# Reading a Helical Minibinder Against Arabinose-5-Phosphate Isomerase

Let's start with the surface. The target is a bacterial arabinose-5-phosphate isomerase, and the binder covers a largely greasy patch of it, built from loops, strand edges and a late helix, with a few charged residues at the rim. The binder is a 75-residue helical minibinder. Everything here, the structures as well as the binding outcomes, is computed; plausible as it looks, none of it has been measured.

Target sequence: MSHVELQPGFDFQQAGKEVLAIERECLAELDQYINQNFTLACEKMFWCKGKVVVMGMGKSGHIGRKMAATFASTGTPSFFVHPGEAAHGDLGMVTPQDVVIAISNSGESSEITALIPVLKRLHVPLICITGRPESSMARAADVHLCVKVAKEACPLGLAPTSSTTATLVMGDALAVALLKARGFTAEDLRSHTQAAHWVVNFCCA

Starting binder: SPFPDWFIQMYKIAIMKIPKHPLVKSPELKAKVKKLFLQAIHILETEPDKEIAMARVEAKEEEIKRLIREEQARQ

Modelled complex:
């Protein structure tokens, strides 16, 4: 038997709205980070002659998988690589014609920082998305996109909430900005939407 | 080809993902799926009628889905 019982009259709606309010404020603050660095990231992705390779660990890995899928669905060839798999040979799929997006809220993921010297030797452009502009990853990147949030919505700090939401929104902003810049219409994308949907999901599994 | 390079590139990326793909485990399945993706790429590169090309590519995708479902049912 669990020690936890539901307290009578617990206000689930209020608890949910408190999370929403915290995350809404964090997203409002994200506006300041859609700046010249955002333009530089979009330009590197726009002129990319290869593919956008997205990396992240743990929860940032889940966000990275969604981000790559959104890019691929909106006309930016992209797939996700787990940093551990990259270290064991998958980095061989990366060329100087590609762009790498590495995601880490702390900017100190050891699995990703260990790859940075190899990425530098390959001369592949590196975009890092972190919540810490002074982090190792942010300083090593060719472009840093800041997703710093003032507050996570989890009061015990047991899981990222606002930071993963801000990262998702930054990814959506990149994808849609590139879609608009390329002048793609709904007809351009919808003419092969079913096939594109399935193959993108295959690539991002 | 009436298809943009980015769309064809997704099928090339799919081939690159086969060796470690969570749904494509057996060597026999890997070979069959690779062949079907190569056929899809060939159709996209050579078939001038966009509707015919898409119907043929979708048929290749349905065959891949079928093969994956069969492998899963055997596990």
């Amino acid at each position: 038997m669990s020690h936890v019982e539901l307290q009578p009259g617990f206000d689930f709606q209020q608890a949910g709205k408190e999370v929403l309010a915290i995350e809404r404020e964090c997203l409002a603050e994200l506006d300041q980070y859609i700046n010249q660095n955002f333009t530089l990231a979009c330009e590197k992705m726009f002129w990319c002659k290869g593919k956008v390779v997205v990396m992240g660990m743990g929860k940032s890995g889940h966000i990275g998988r969604k981000m790559a899928a959104t890019f691929a669905s909106t006309g930016t060839p992209s797939f996700f690589v787990h940093p551990g798999e990259a270290a064991h040979g998958d980095l061989g799929m990366v060329t100087p014609q590609d762009v790498v997006i590495a995601i880490s809220n702390s900017g100190e993921s050891s699995e990703i920082t260990a790859l940075i010297p190899v990425l530098k030797r390959l001369h592949v452009p590196l975009i890092c998305i972190t919540g810490r502009p002074e982090s190792s990853m942010a300083r090593a990147a060719d472009v840093h996109l800041c997703v710093k949030v003032a507050k996570e919505a989890c009061p015990l700090g047991l899981a990222p909430t606002s930071s993963t939401t801000a990262t998702l929104v930054m990814g959506d902003a990149l994808a849609v900005a590139l879609l608009k810049a390329r002048g793609f219409t709904a007809e351009d994308l919808r003419s092969h939407t079913q096939a594109a949907h399935w193959v993108v999901n295959f690539c991002c599994a | 080809s009436p298809f943009p390079d980015w769309f064809i590139q997704m099928y090339k990326i799919a081939i690159m993902k086969i060796p470690k793909h969570p749904l494509v485990k057996s060597p026999e399945l890997k070979a069959k799926v690779k062949k079907l993706f190569l056929q899809a790429i060939h159709i996209l590169e050579t078939e001038p009628d966009k509707e015919i090309a898409m119907a043929r590519v979708e048929a290749k995708e349905e065959e891949i889905k079928r093969l994956i479902r069969e492998e899963q049912a055997r596990q």

Helix 1 of the binder does most of the work. W6 reaches the target's G75, P77, F184 and L189, M10 meets A72, P77, V200 and C203, and I13 sits against K51, F79 and C203. In the loop that follows, binder H21 hydrogen-bonds to the backbone of the target's F202. Helices 2 and 3 add F37, E61, I64 and K65 around the target's W198. This starting design is our first reference.

## Q9R + I13Q + I18L

All three mutations sit on helix 1. In the reference, Q9 touches the target's P77, I13 fills the K51, F79 and C203 site, and I18 rests on F202.

Benchmarked against the running best, the Q9R + I13Q + I18L variant is predicted to rank far lower for binding. The reference stays. The model no longer places this mutant with confidence, so there are no new contacts to read. One likely contributor is I13Q, which puts a polar amide where a greasy side chain had been, but the three changes can't be separated.

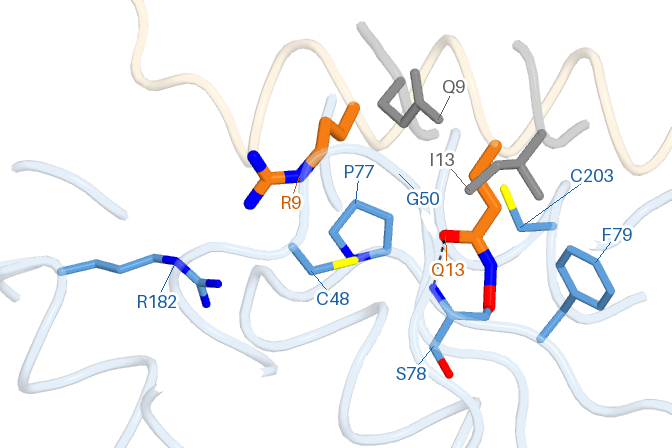
Close-up of Q9R and I13Q, old side chains gray, new ones orange and target residues blue, including P77, F79 and C203. The close-ups each come from a single predicted structure, whose polar contacts are dashed; only those that persist from model to model count as bonds in the text.

## F7L + Y11I + H21I

On helix 1, F7 lies against the target's H192, A195 and A196, and Y11 against V199. In the loop, H21 holds its hydrogen bond to the F202 backbone.

Tagged F7L + Y11I + H21I, the binder now binds the target less readily, by prediction. The reference stays. L7 keeps only a faint touch on A196, I11 still meets V199, and I21 still meets F202 but without the hydrogen bond. Smaller side chains and a lost polar contact probably both cost something, in shares we can't assign.

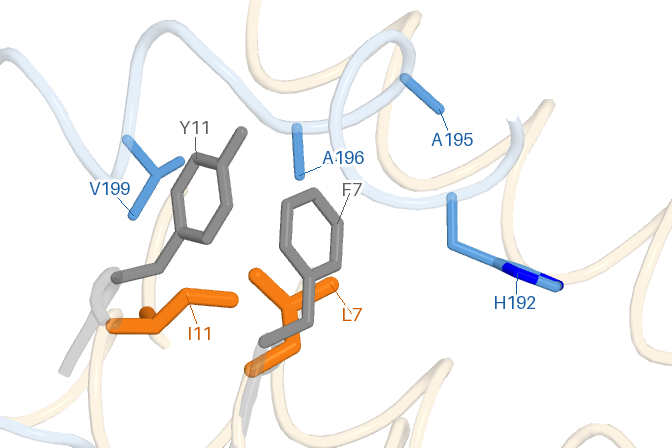
Close-up of F7L and Y11I, with the target's H192, A195, A196 and V199.

## F3L + Y11F + M16Q

Three more on helix 1. F3 only grazes the target's H192, Y11 sits on V199, and M16 lies against K51 and M93.

Variant F3L + Y11F + M16Q, scored against the target: a predicted gain in affinity. All three mutations carry forward into the new reference. L3 now meets both F184 and H192, F11 keeps V199, and Q16 keeps M93 but lets go of K51. W6 also gains a hydrogen bond to the backbone of the target's A72, though that bond appeared in the previous, weaker mutant too. The better-seated L3 may help, but the trio shares the credit for now.

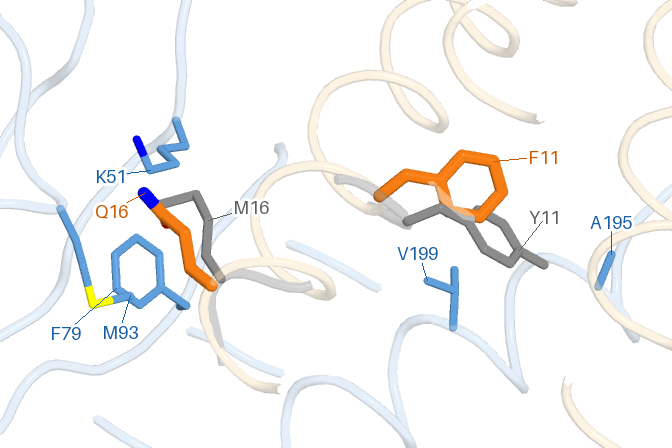
Close-up of Y11F and M16Q, with the target's V199, K51, F79 and M93 among the residues drawn.

## I13F + Q16M + E58T

In the new reference, I13 touches the target's K51, P77, S78, F79 and C203, and Q16 touches M93. On helix 3, E58 hydrogen-bonds to H192 and leans on A195.

Introducing I13F + Q16M + E58T is predicted to lower binding to the target severely. The reference stays. F13 loses P77, S78 and C203 while picking up M93; M16 stays on M93; T58 has no hydrogen bond to H192 and little hold on A195. A bulkier ring at 13 and a missing polar partner at 58 are both reasonable suspects.

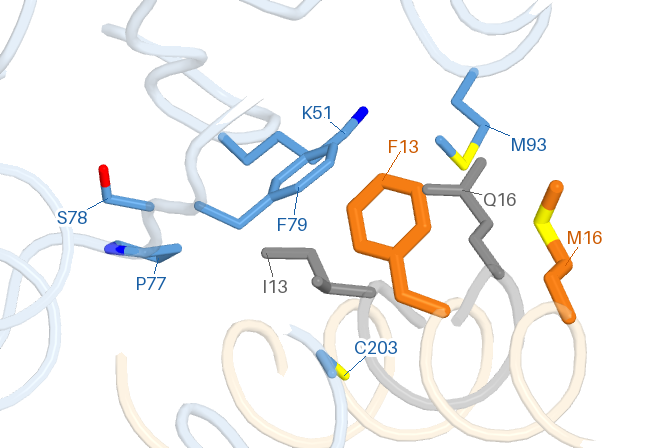
Close-up of I13F and Q16M, with the target's K51, P77, S78, F79, M93 and C203.

## F11Y

A single mutation on helix 1, restoring the starting tyrosine. F11 sits against the target's V199.

The F11Y variant's predicted affinity probably stays about level with the running best. The reference keeps F11. Y11 also sits on V199, and F7 regains H192. The aromatic ring seems to be what matters here, with the hydroxyl adding little. That also suggests Y11F was not the main source of the earlier gain.

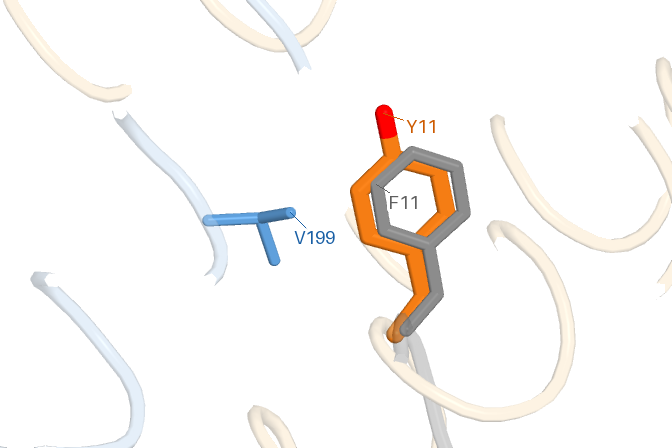
Close-up of F11Y, with the target's V199.

## W6S + Q16W + H21M

W6 is the broadest contact on helix 1: it touches the target's A72, G75, P77, F184, A196, V199 and V200, and hydrogen-bonds to the A72 backbone. Q16 touches M93, and H21 holds the F202 backbone from the loop.

Benchmarked against the running best, the W6S + Q16W + H21M variant is predicted to rank far lower for binding. The reference stays. The modelled complex is too uncertain to yield contacts. Serine is far too small to replace tryptophan's surface, which probably hurts, though the other two mutations may add to the damage.

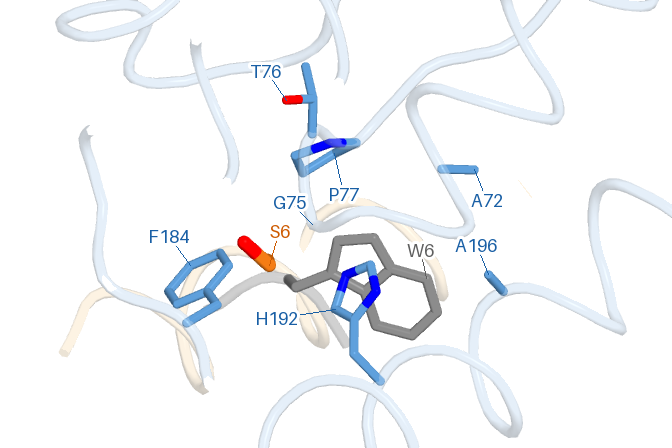
Close-up of W6S, with the target's A72, P77, F184, H192 and A196 among the residues drawn.

## I18W + E61L + K65L

I18, late in helix 1, makes only marginal contact with the target's F202. On helix 3, E61 lies against A195 and W198, and K65 against W198.

Tagged I18W + E61L + K65L, the binder now binds the target much less readily, according to the model. The reference stays. Again the pose can't be trusted, so contacts offer no explanation. A large indole at 18 and the loss of two charged side chains are all candidates.

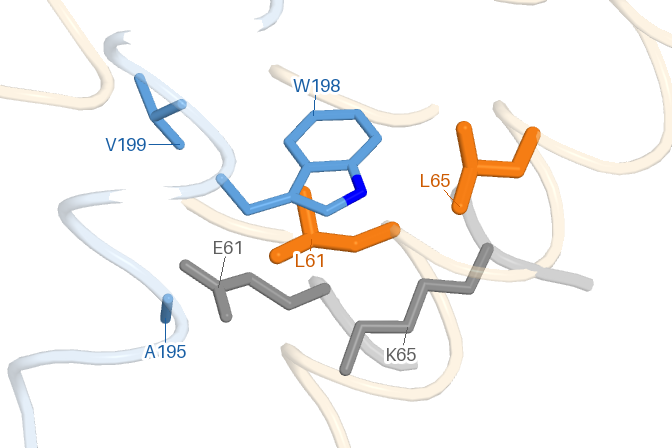
Close-up of E61L and K65L, with the target's A195, W198 and V199.

## K20Y + H21F + V33L

K20 and H21 share the loop after helix 1: K20 comes near the target's D90, and H21 hydrogen-bonds to the F202 backbone. V33, on helix 2, brushes F202.

Variant K20Y + H21F + V33L, scored against the target: a large predicted loss in affinity. The reference stays. Y20 finds E85 and M93, and F21 covers F202 and A205, while L33 has no lasting contact. So new greasy contact doesn't rescue this mutant. The missing histidine hydrogen bond is a plausible part of the cost; W6 loses its bond to the A72 backbone as well.

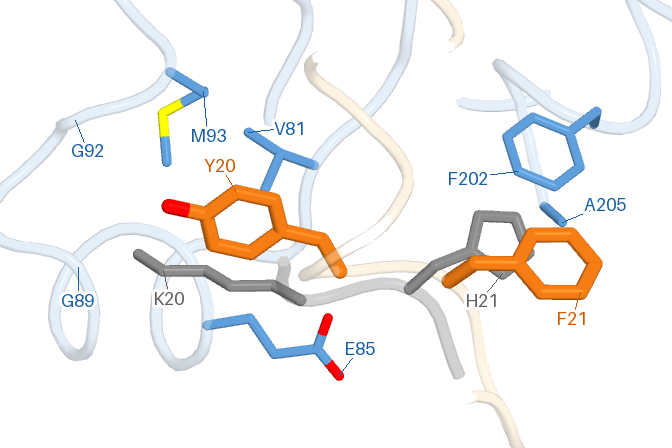
Close-up of K20Y and H21F, the old binder laid onto the new pose, with the target's E85, M93, F202 and A205 among the residues drawn.

## L3M + F7Y + F37V

L3 touches the target's F184 and H192, and F7 touches A195, A196 and V199, both from helix 1. F37, on helix 2, covers W198 and F202.

Introducing L3M + F7Y + F37V is predicted to lower binding to the target drastically. The reference stays. M3 keeps only a light touch on H192, Y7 loses V199, and V37 makes no steady contact. Valine is much smaller than phenylalanine, so an uncovered W198 is a likely factor, not a proven one.

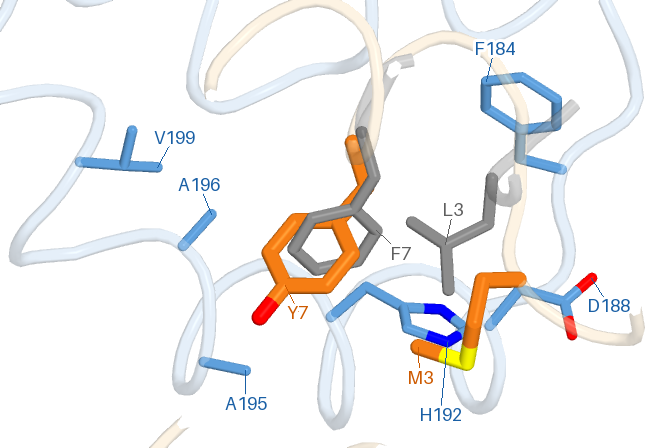
Close-up of L3M and F7Y, with the target's F184, D188, H192, A195, A196 and V199.

## I13E

Now position 13 alone. I13, mid-helix 1, touches the target's K51, P77, S78, F79 and C203.

The I13E variant's predicted affinity probably sinks far below the running best. The reference stays. No reliable pose emerges. Since nothing else changes, the loss belongs to this mutation: a negative charge likely sits badly in a mostly nonpolar site, even with the target's K51 nearby.

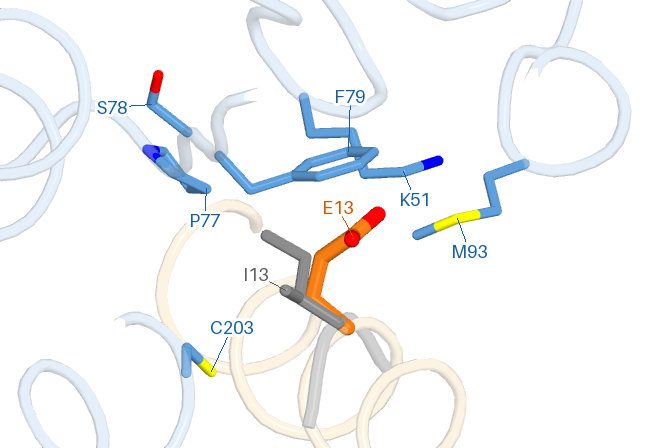
Close-up of I13E, the variant laid onto the earlier design's pose, with the target's K51, P77, S78, F79, M93 and C203.

## L3S + I13L + F37R

L3 covers the target's F184 and H192, I13 fills its usual site, and F37 covers W198 and F202.

Benchmarked against the running best, the L3S + I13L + F37R variant is predicted to rank far lower for binding. The reference stays. The model loses confidence in the complex. L3S and F37R both swap greasy side chains for polar or charged ones, which probably hurts; the part played by the milder I13L stays open.

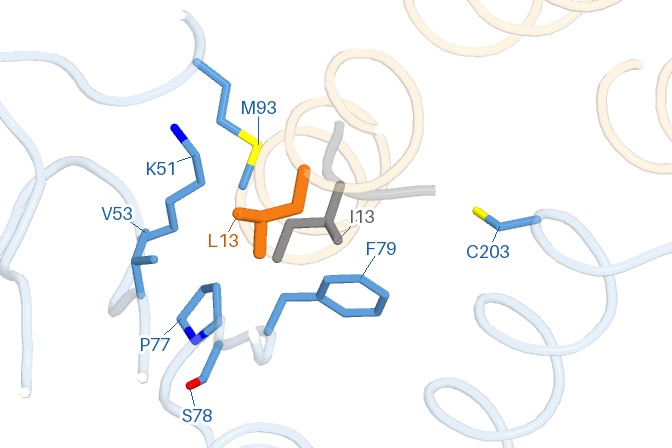
Close-up of I13L, with the target's K51, P77, F79 and C203 among the residues drawn.

## Q16M

One mutation on helix 1, bringing back the starting methionine. Q16 touches only the target's M93.

Tagged Q16M, the binder now binds the target more readily, by prediction. M16 carries forward into the new reference, beside L3 and F11. It reaches K51 and F79 as well as M93, and a nonpolar side chain probably suits that spot better than an amide. This also makes F3L the likeliest source of the earlier trio's gain, and points blame for the I13F + Q16M + E58T mutant at its other two mutations.

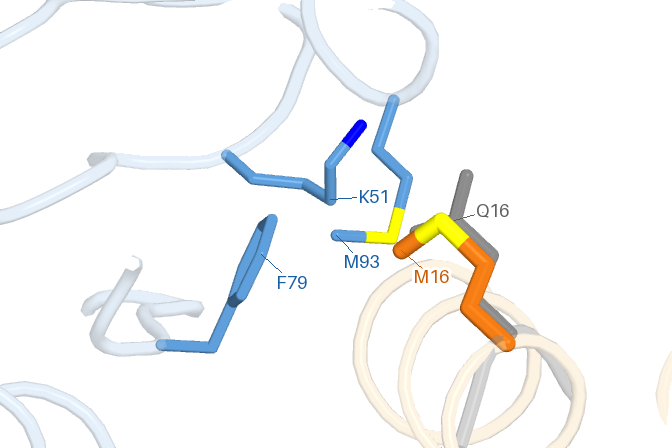
Close-up of Q16M, with the target's K51, F79 and M93.

## F11W + A14I + M16D

All on helix 1: F11 touches the target's V199, A14 touches F202, and M16 touches K51, F79 and M93.

Variant F11W + A14I + M16D, scored against the target: a large predicted loss in affinity. The reference stays. No dependable pose remains. Extra bulk at 11 and 14 or a charge at 16 could each be responsible.

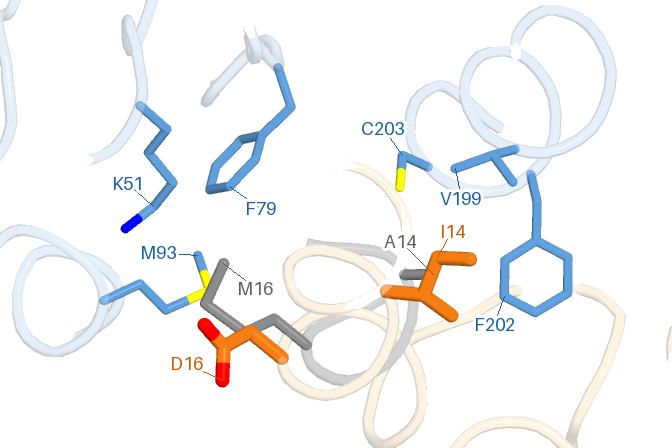
Close-up of A14I and M16D, with the target's K51, F79, M93, V199, F202 and C203.

## H42N

H42 is on helix 2 and has no steady contact with the target.

Introducing H42N is predicted to leave binding to the target about intact. The reference keeps H42. N42 makes no steady contact either, which fits a position away from the interface.

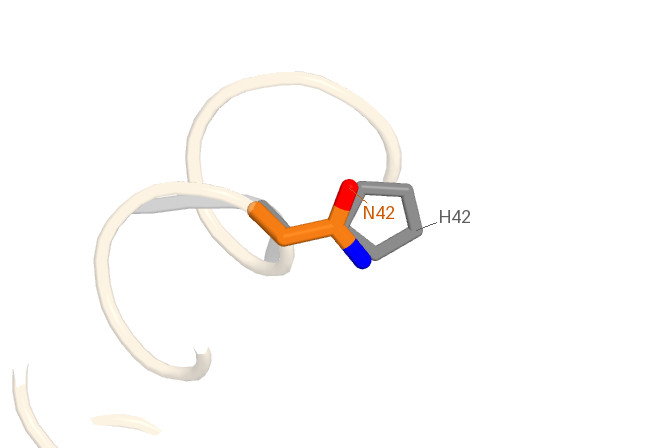
Close-up of H42N, with no target residue close enough to be drawn.

## M10F

M10, on helix 1, touches the target's A72, P77, V199, V200 and C203.

The M10F variant's predicted affinity probably sinks far below the running best. The reference stays. F10 touches the same five residues, and the only listed loss is I13's contact with S78. These contacts don't explain so large a drop; a rigid ring may simply fit less well than flexible methionine.

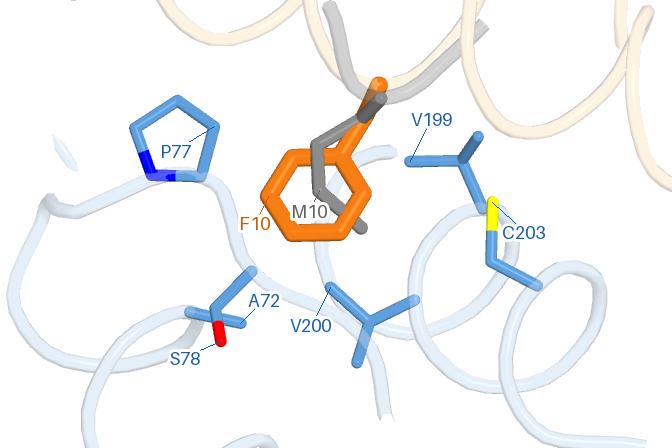
Close-up of M10F, with the target's A72, P77, S78, V199, V200 and C203.

## The final design

The overall best is the Q16M mutant. Position 16 is back to its original methionine, so the design differs from the start only by F3L + Y11F, and it is predicted to bind far better than the start.

Final binder: SPLPDWFIQMFKIAIMKIPKHPLVKSPELKAKVKKLFLQAIHILETEPDKEIAMARVEAKEEEIKRLIREEQARQ

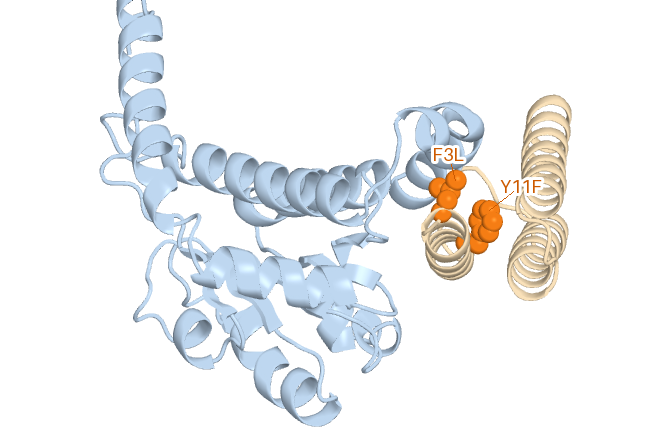
The whole final complex, target pale blue and binder pale orange, with side chains that differ from the start as orange spheres.

## What this target wants from a binder

The predictions favor a greasy, well-fitted helix 1. The clearest lessons come from single mutations: keep isoleucine at 13 and avoid a charge there; keep methionine at 10, not phenylalanine; prefer methionine to glutamine at 16; and use phenylalanine or tyrosine at 11.

Other positions carry more doubt, because their mutations came in groups. Leucine at 3 looks favorable against the target's F184 and H192. Large aromatics at 6, 7 and 37 look worth keeping, as every group that replaced one fared worse. So did every group that replaced H21, whose hydrogen bond to the F202 backbone seems worth protecting. E58, facing H192, and E61 and K65, beside W198, are also best left alone until tested singly.

What to avoid, then, is polarity or charge in the greasy center, and the assumption that more bulk means better binding. Position 42, off the interface, looks free to vary.